User: Here is the target, the bacterial Holliday junction branch migration subunit RuvA: MITFLQGTLAEKLPTVAVIDVQGIGYEALIPLSSYDKLPPVGQSVRLLTHLAIREDAHVLYGFNSVEERDLFRLLINNVSGIGPKTALNVLTGMSVNAFRIAVLAGDVKALAQISGVGKKTAERIVVELKDKFGKEPTMMVSGGAAPALGADDQKLKDAVQALVALEYKPSDAYEMVRGAMQKLGPNAQVEELLRASLKKGA

And here is the starting minibinder: SRRLKRKIRRKIREARRRYRYYARLLRRVRRRRRRRGGGDDARKLEEMIRLIREALRQTAKIIRLLVALYRRL

The two are predicted to dock like this:
Amino acid sequence: MITFLQGTLAEKLPTVAVIDVQGIGYEALIPLSSYDKLPPVGQSVRLLTHLAIREDAHVLYGFNSVEERDLFRLLINNVSGIGPKTALNVLTGMSVNAFRIAVLAGDVKALAQISGVGKKTAERIVVELKDKFGKEPTMMVSGGAAPALGADDQKLKDAVQALVALEYKPSDAYEMVRGAMQKLGPNAQVEELLRASLKKGA
Amino acid sequence: SRRLKRKIRRKIREARRRYRYYARLLRRVRRRRRRRGGGDDARKLEEMIRLIREALRQTAKIIRLLVALYRRL
Repeated sequence: MITFLQGTLAEKLPTVAVIDVQGIGYEALIPLSSYDKLPPVGQSVRLLTHLAIREDAHVLYGFNSVEERDLFRLLINNVSGIGPKTALNVLTGMSVNAFRIAVLAGDVKALAQISGVGKKTAERIVVELKDKFGKEPTMMVSGGAAPALGADDQKLKDAVQALVALEYKPSDAYEMVRGAMQKLGPNAQVEELLRASLKKGA
Repeated sequence: SRRLKRKIRRKIREARRRYRYYARLLRRVRRRRRRRGGGDDARKLEEMIRLIREALRQTAKIIRLLVALYRRL
């Protein structure tokens, strides 16, 4: 079972990443939201994966987080009529947290706005998944599991999130804030980091 | 930059709308929770309350950061 790929990004397209792992190119199908988070071609990358074995194909699906992979697996294993393509559309259309809130709230309308998810499928999602979020702490822990972040990492995350709210790509936002942190030093406040990050945009 | 200030103001408005949506949802869910005793339904409502509170905290943080940025430009 292939659970991650780590190597050099050889190709990227809106729904596909090819990762060169020591001379072997692995193709992974990815949600569009993950395409925006991929580094430039030629850079190091690590993707979490799900291997789907079919009679006529082995297909890898790739994800930037455990929460995304766990939601993908939850959808394809527990909801009738949801296959891998629709599950990727869910990840493209909503954050994992927004999806969980919509399911627990019974918000069929919000779910039905996802490509490939109509009213009937949205209703099935609510019925089939509402008990899974309430009963399985392991899925919630995987969906909410935080990496070990220090105080400086939290400032970085907060500033990046603010830039993303201003429609910067996450990779660009990360580099802007990292550059600002190097310039201002470890004692800079999040507000200072954010402002300094934007001065380089001029 | 006037363009950046207008964009920040627009995003603050969007974030405030999102905050109000989550606040209304939280009140509705808490009201429903008070009507239920224990059991699986109560646990689901408590989890939803926790998730909405996290969404409120994160949205409030974004609003504060964007407002502070706007005032310094």

Where do they meet?

Advisor: The site is mostly helical, including target residues Ile101, Leu104 and Ala105 in one patch and Ala162, Leu166, Leu194 and Leu198 in another. Every structure here, and every gain, loss or lack of change, is computed rather than measured. Each design is compared with the parent, the best so far. Positions up to 73 refer to the binder, higher ones to the target.

User: What does p.Leu4Thr + p.Leu66Glu + p.Arg72Lys do? Leu4 grazes the target's Leu198, Leu66 rests on Leu166, and Arg72 on Arg195.

Advisor: It is predicted to be severely damaging, with no reliable bound arrangement. A charge against greasy Leu166 is a plausible cause, though not isolated.

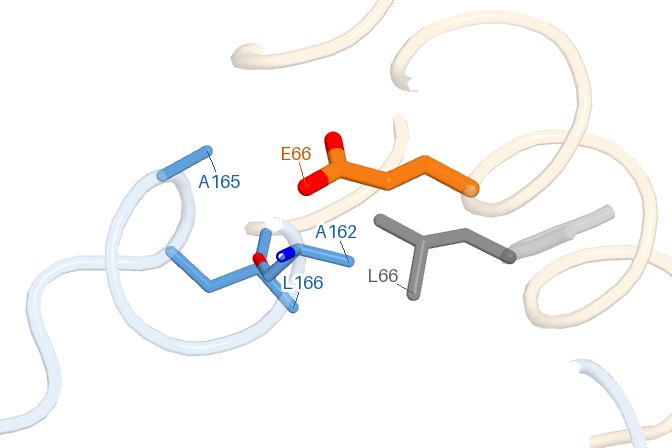
Swap p.Leu66Glu near Ala162, Ala165 and Leu166, with the old side chain gray, the new orange and target residues blue. The close-ups each come from a single predicted structure, whose polar contacts are dashed; the text follows the consensus of the predictions, so the two can differ.

User: And p.Ile8Val + p.Met48Leu? Ile8 touches the target's Leu166; Met48 meets Leu104 and Ala105.

Advisor: This is expected to be a stronger binder and becomes the parent. Both residues keep their partners, so the contacts leave the gain unexplained.

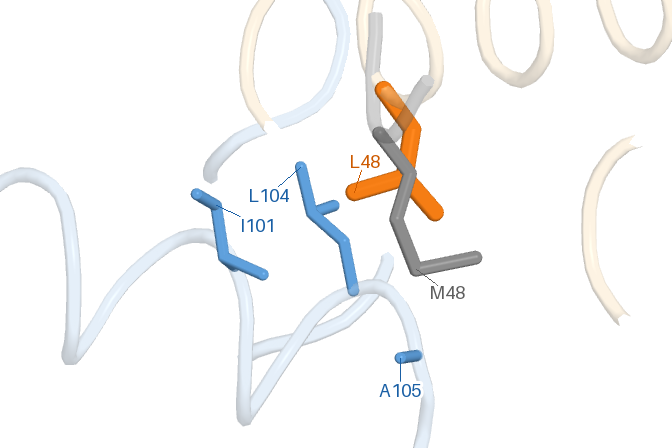
Swap p.Met48Leu beside Ile101, Leu104 and Ala105.

User: What about p.Lys7Arg + p.Leu48Tyr + p.Leu65Met? Lys7 hydrogen-bonds to the target's Leu166 backbone and pairs with Glu167. Leu48 covers Leu104 and Ala105; Leu65 sits among Asp158, Ala162, Val190 and Glu191.

Advisor: A much weaker binder is expected, and its placement is uncertain. Tyrosine may be too bulky for its patch, but any of these swaps could contribute.

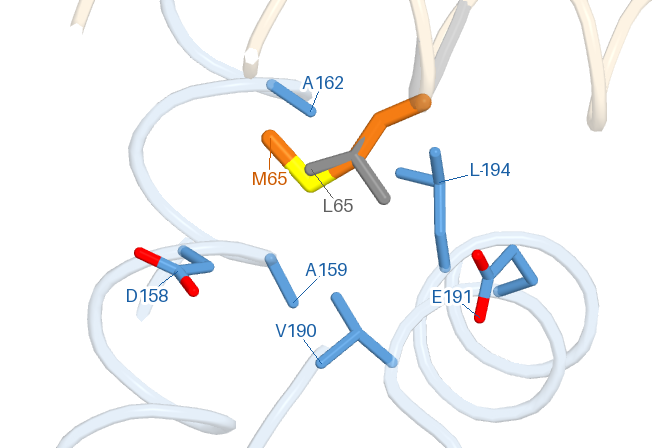
Swap p.Leu65Met overlaid on the parent's pose, near Asp158, Ala162, Val190 and Glu191.

User: Take p.Asp40Ser + p.Ile52Lys + p.Arg72Ile. Asp40 has no lasting partner, Ile52 touches the target's Ile101, and Arg72 meets Arg195.

Advisor: The combination is predicted to be damaging. Ile72 reaches Glu191 and Arg195, but Lys52 leaves Ile101 and the binder shifts, breaking the Lys7–Glu167 and Tyr21–Asp107 links. Lysine probably suits that nonpolar spot poorly.

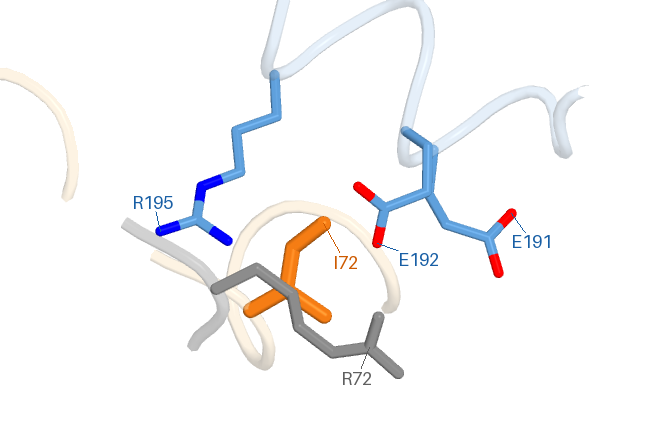
Swap p.Arg72Ile near Glu191 and Arg195.

User: How about p.Lys7Arg + p.Tyr21Arg + p.Leu66Pro? Lys7 holds the target's Leu166 and Glu167, Tyr21 hydrogen-bonds to Asp107, and Leu66 contacts Leu166.

Advisor: Heavy damage is predicted, and no dependable complex emerges. Proline may disrupt the second helix, while the other swaps disturb hydrogen-bonding positions.

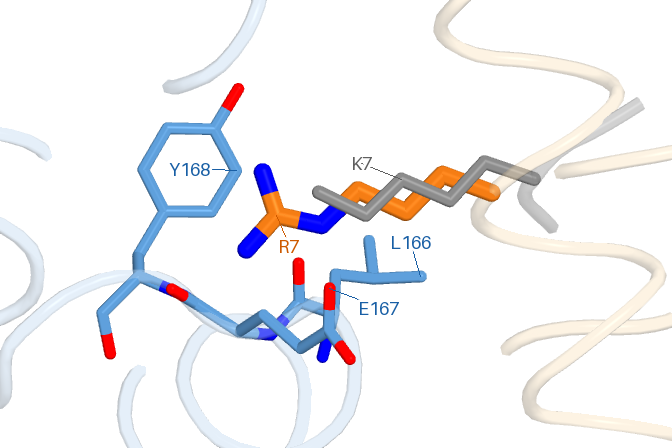
Swap p.Lys7Arg overlaid on the parent's pose, beside Leu166, Glu167 and Tyr168.

User: Consider p.Leu4Phe + p.Glu47Val + p.Ala55Met. Leu4 meets the target's Leu198, Glu47 has no steady partner in this parent, and Ala55 brushes Ile101.

Advisor: These swaps are predicted to be advantageous and are carried forward. Phe4 keeps Leu198, Val47 finds Gly134 and Lys135, and Met55 spans Asn97, Ala98 and Ile101. Elsewhere, Lys44 reaches Asp131 and Arg50 pairs with Glu136, though Tyr21 and Leu69 lose some packing. Broader coverage may explain the gain.

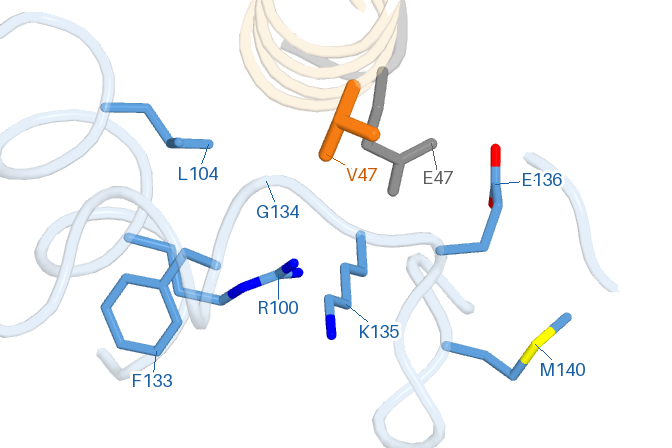
Swap p.Glu47Val near Arg100, Gly134 and Lys135.

User: What of p.Arg57Lys + p.Leu66Gln + p.Arg72Glu? Arg57 lacks a partner, Leu66 leans on the target's Leu166, and Arg72 lies against the like-charged Arg195.

Advisor: Expect a far weaker binder. Glu72 still touches Arg195, but Gln66 only skims Ala162, Ala165 and Leu166. Lost hydrophobic packing there is the likeliest reason.

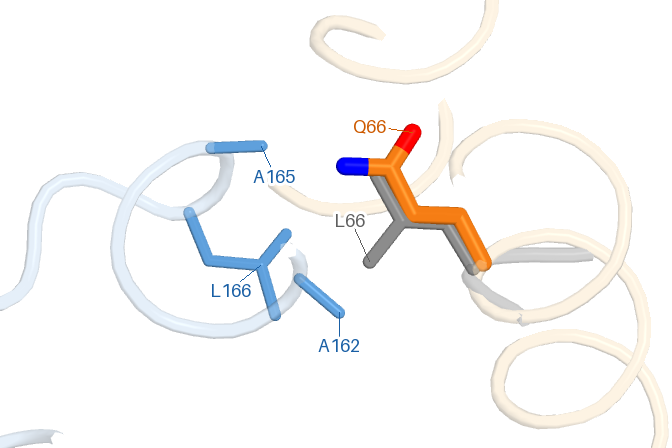
Swap p.Leu66Gln facing Ala162, Ala165 and Leu166.

User: And p.Phe4Gly + p.Leu25Met + p.Leu69Ile? Phe4 touches the target's Leu198, Leu25 meets Ala105, and Leu69 covers Leu194 and Leu198.

Advisor: The design is expected to be a weaker binder. Met25 adds Ile101 and Ile69 keeps its partners, but Gly4 loses Leu198. Glycine offers no side chain and may also loosen the helix.

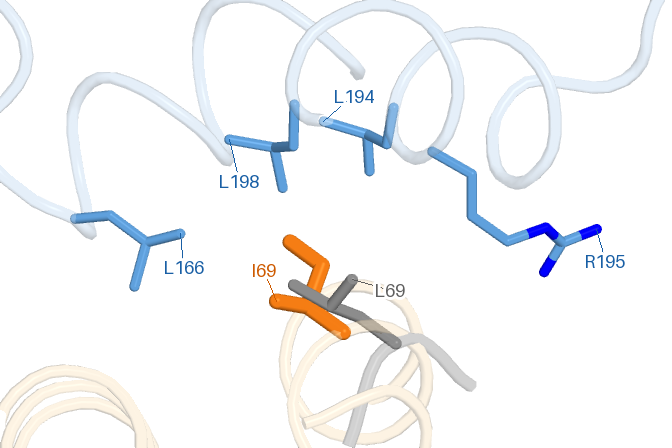
Swap p.Leu69Ile beside Leu194 and Leu198.

User: What happens with p.Arg32Lys + p.Met55Glu + p.Arg72Asp? Arg32 has no steady contact, Met55 spans the target's Asn97, Ala98 and Ile101, and Arg72 adjoins Arg195.

Advisor: They are predicted to be tolerated, with little change, so the parent stays. Glu55 retains only Ile101, while Asp72 forms a salt bridge with Arg195. Loss and gain may cancel, or both may be minor.

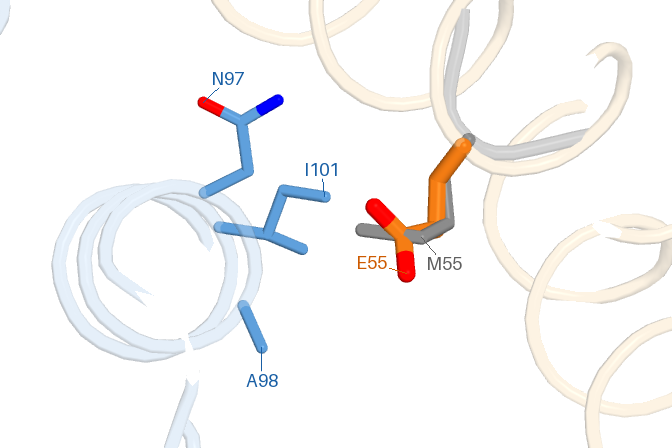
Swap p.Met55Glu near Asn97, Ala98 and Ile101.

User: Take p.Leu48Arg + p.Arg57Gln + p.Leu65Phe. Leu48 covers the target's Ile101, Leu104 and Ala105, Arg57 is unpartnered, and Leu65 contacts Asp158, Ala162, Val190 and Glu191.

Advisor: This is predicted to be very damaging. Arg48 leaves its patch, Phe65 loses Ala162, and the binder moves, giving up contacts from Tyr21, Tyr22 and Lys44. Charge at 48 and bulk at 65 could both fit badly.

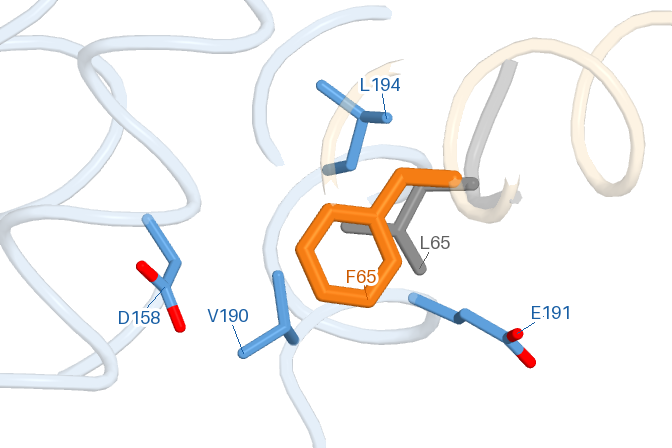
Swap p.Leu65Phe near Asp158, Val190 and Glu191, with the old binder overlaid on the new pose.

User: How about p.Asp40Lys + p.Lys44Gln + p.Lys61Thr? Asp40 has no stable contact, Lys44 pairs with the target's Asp131 and touches Gly134, and Lys61 pairs with Asp158.

Advisor: A stronger binder is expected, making this the parent. Lys40 takes over the Asp131 salt bridge, Gln44 hydrogen-bonds to that aspartate, and Thr61 touches Asp158 without the charge pair. Sharing Asp131 between complementary partners may outweigh that loss.

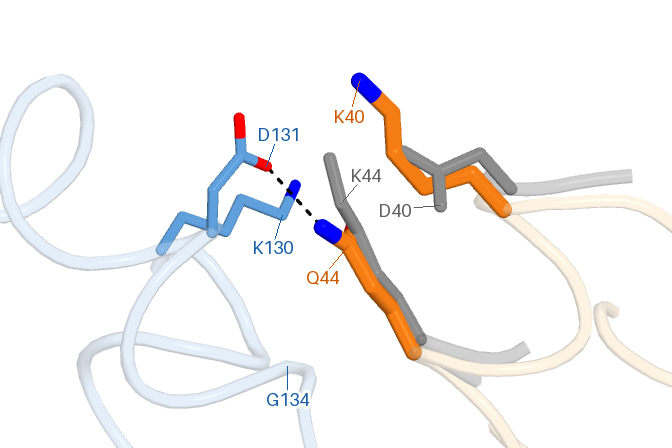
Swaps p.Lys44Gln and p.Asp40Lys near Lys130, Asp131 and Gly134.

User: And p.Lys7Arg + p.Tyr22Phe + p.Leu65Ile? Lys7 links to the target's Leu166 backbone and Glu167, Tyr22 touches Ile101, and Leu65 meets Asp158, Ala162, Val190 and Glu191.

Advisor: Together they are predicted to be damaging. Phe22 keeps Ile101, but Arg7 loses the hydrogen bond and salt bridge, and Ile65 loses Glu191. Side-chain shape probably matters here, even when charge or greasiness is conserved.

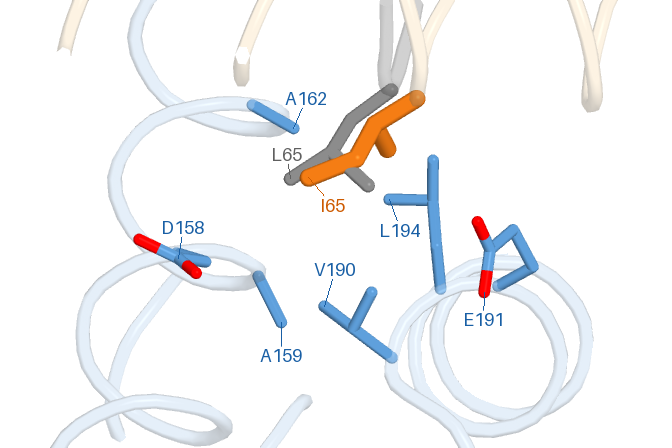
Swap p.Leu65Ile among Asp158, Ala162, Val190 and Glu191.

User: What about p.Leu51Phe + p.Leu66Ala + p.Ala68Pro? Leu51 rests on the target's Arg100 and Ile101, Leu66 on Leu166, and Ala68 grazes Glu191.

Advisor: The expectation is a much weaker binder with no trustworthy placement. Crowding at 51, reduced packing at 66 and a helix-breaking proline are all possible causes.

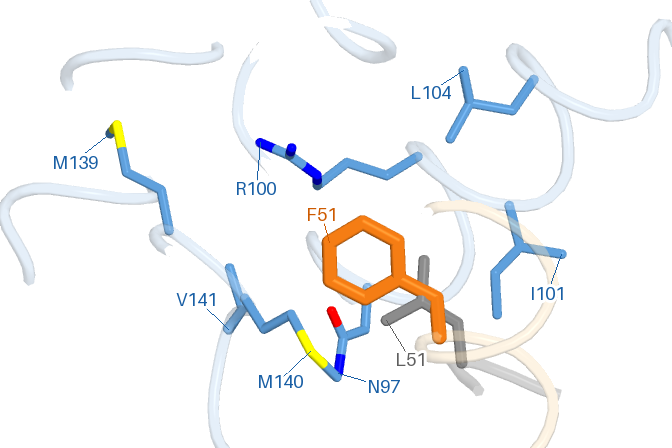
Swap p.Leu51Phe near Arg100, Ile101 and Leu104.

User: Consider p.Leu25Ile + p.Leu45Ala + p.Gln58Glu. Leu25 touches the target's Ala105, Leu45 has no steady partner, and Gln58 brushes Gln161.

Advisor: The set is predicted to be advantageous and joins the parent. The swapped positions contact the target much as before, and Val47 loses Gly134, so the interface offers no clear explanation.

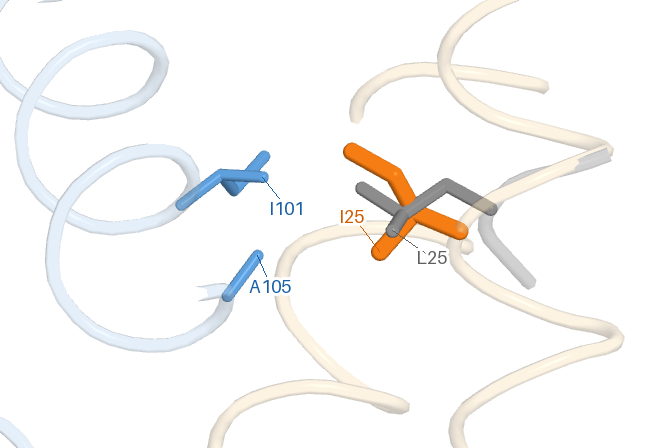
Swap p.Leu25Ile beside Ile101 and Ala105.

User: What does p.Phe4Tyr + p.Ile25Ser + p.Leu66Ile do? These positions lie against the target's Leu198, Ala105 and Leu166, respectively.

Advisor: It is expected to be a weaker binder. Ile66 keeps Leu166, but Tyr4 only skims Leu166, Tyr168 and Leu198, and Ser25 loses Ala105. Hydroxyl groups probably serve these nonpolar contacts poorly.

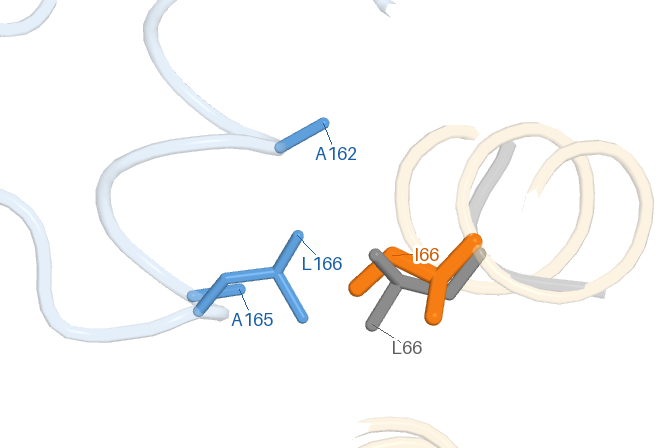
Swap p.Leu66Ile near Ala162, Ala165 and Leu166.

User: And p.Arg28Lys + p.Val29Ala + p.Arg72Ser? Arg28 grazes the target's Ala105, Val29 is unpartnered, and Arg72 lies against Arg195.

Advisor: These are predicted to be tolerated, with no real change, and are not kept. Lys28 loses contact and Ser72 only brushes Arg195, suggesting that these positions contribute little.

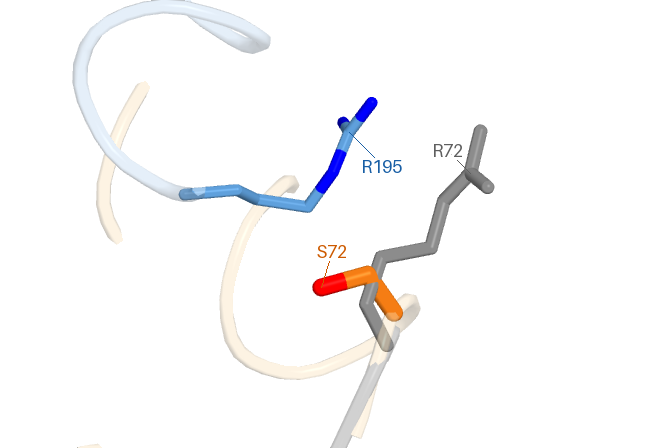
Swap p.Arg72Ser beside Arg195.

User: Which design is best overall?

Advisor: The parent formed by adding p.Leu25Ile + p.Leu45Ala + p.Gln58Glu is expected to be a far stronger binder than the start, with a confidently modelled interface.

Its sequence is: SRRFKRKVRRKIREARRRYRYYARILRRVRRRRRRRGGGKDARQAEVLIRLIREMLRETATIIRLLVALYRRL

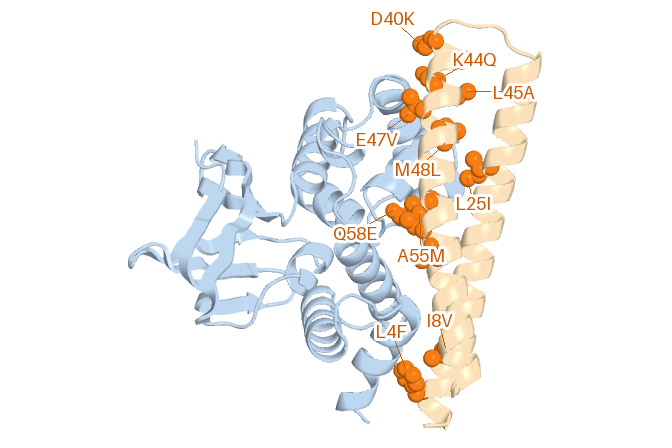
The final complex, with the target pale blue, the binder pale orange and changed side chains as orange spheres.

User: What does this target want from a binder?

Advisor: The predictions favor hydrophobic cover on both patches. Binder residues Tyr22, Ile25, Leu48, Leu51 and Ile52 cover the region around the target's Ile101 and Ala105, helped by the apparently replaceable Met55. Phe4, Val8, Leu65, Leu66 and Leu69 cover the region around Ala162, Leu166, Leu194 and Leu198.

At the edges, they favor polar partners for the target's acids: Lys7 and Lys11 for Glu167, Tyr21 for Asp107, Lys40 and Gln44 for Asp131, and Arg64 for Glu191. Position 72 seems permissive.

Since the swaps come in groups, individual effects remain inferences. Still, the predictions argue against charge at 48 or 52, polar residues at 66, aromatic bulk at 48, 51 or 65, arginine at 7, tiny side chains at 4 or 25, and proline in the second helix.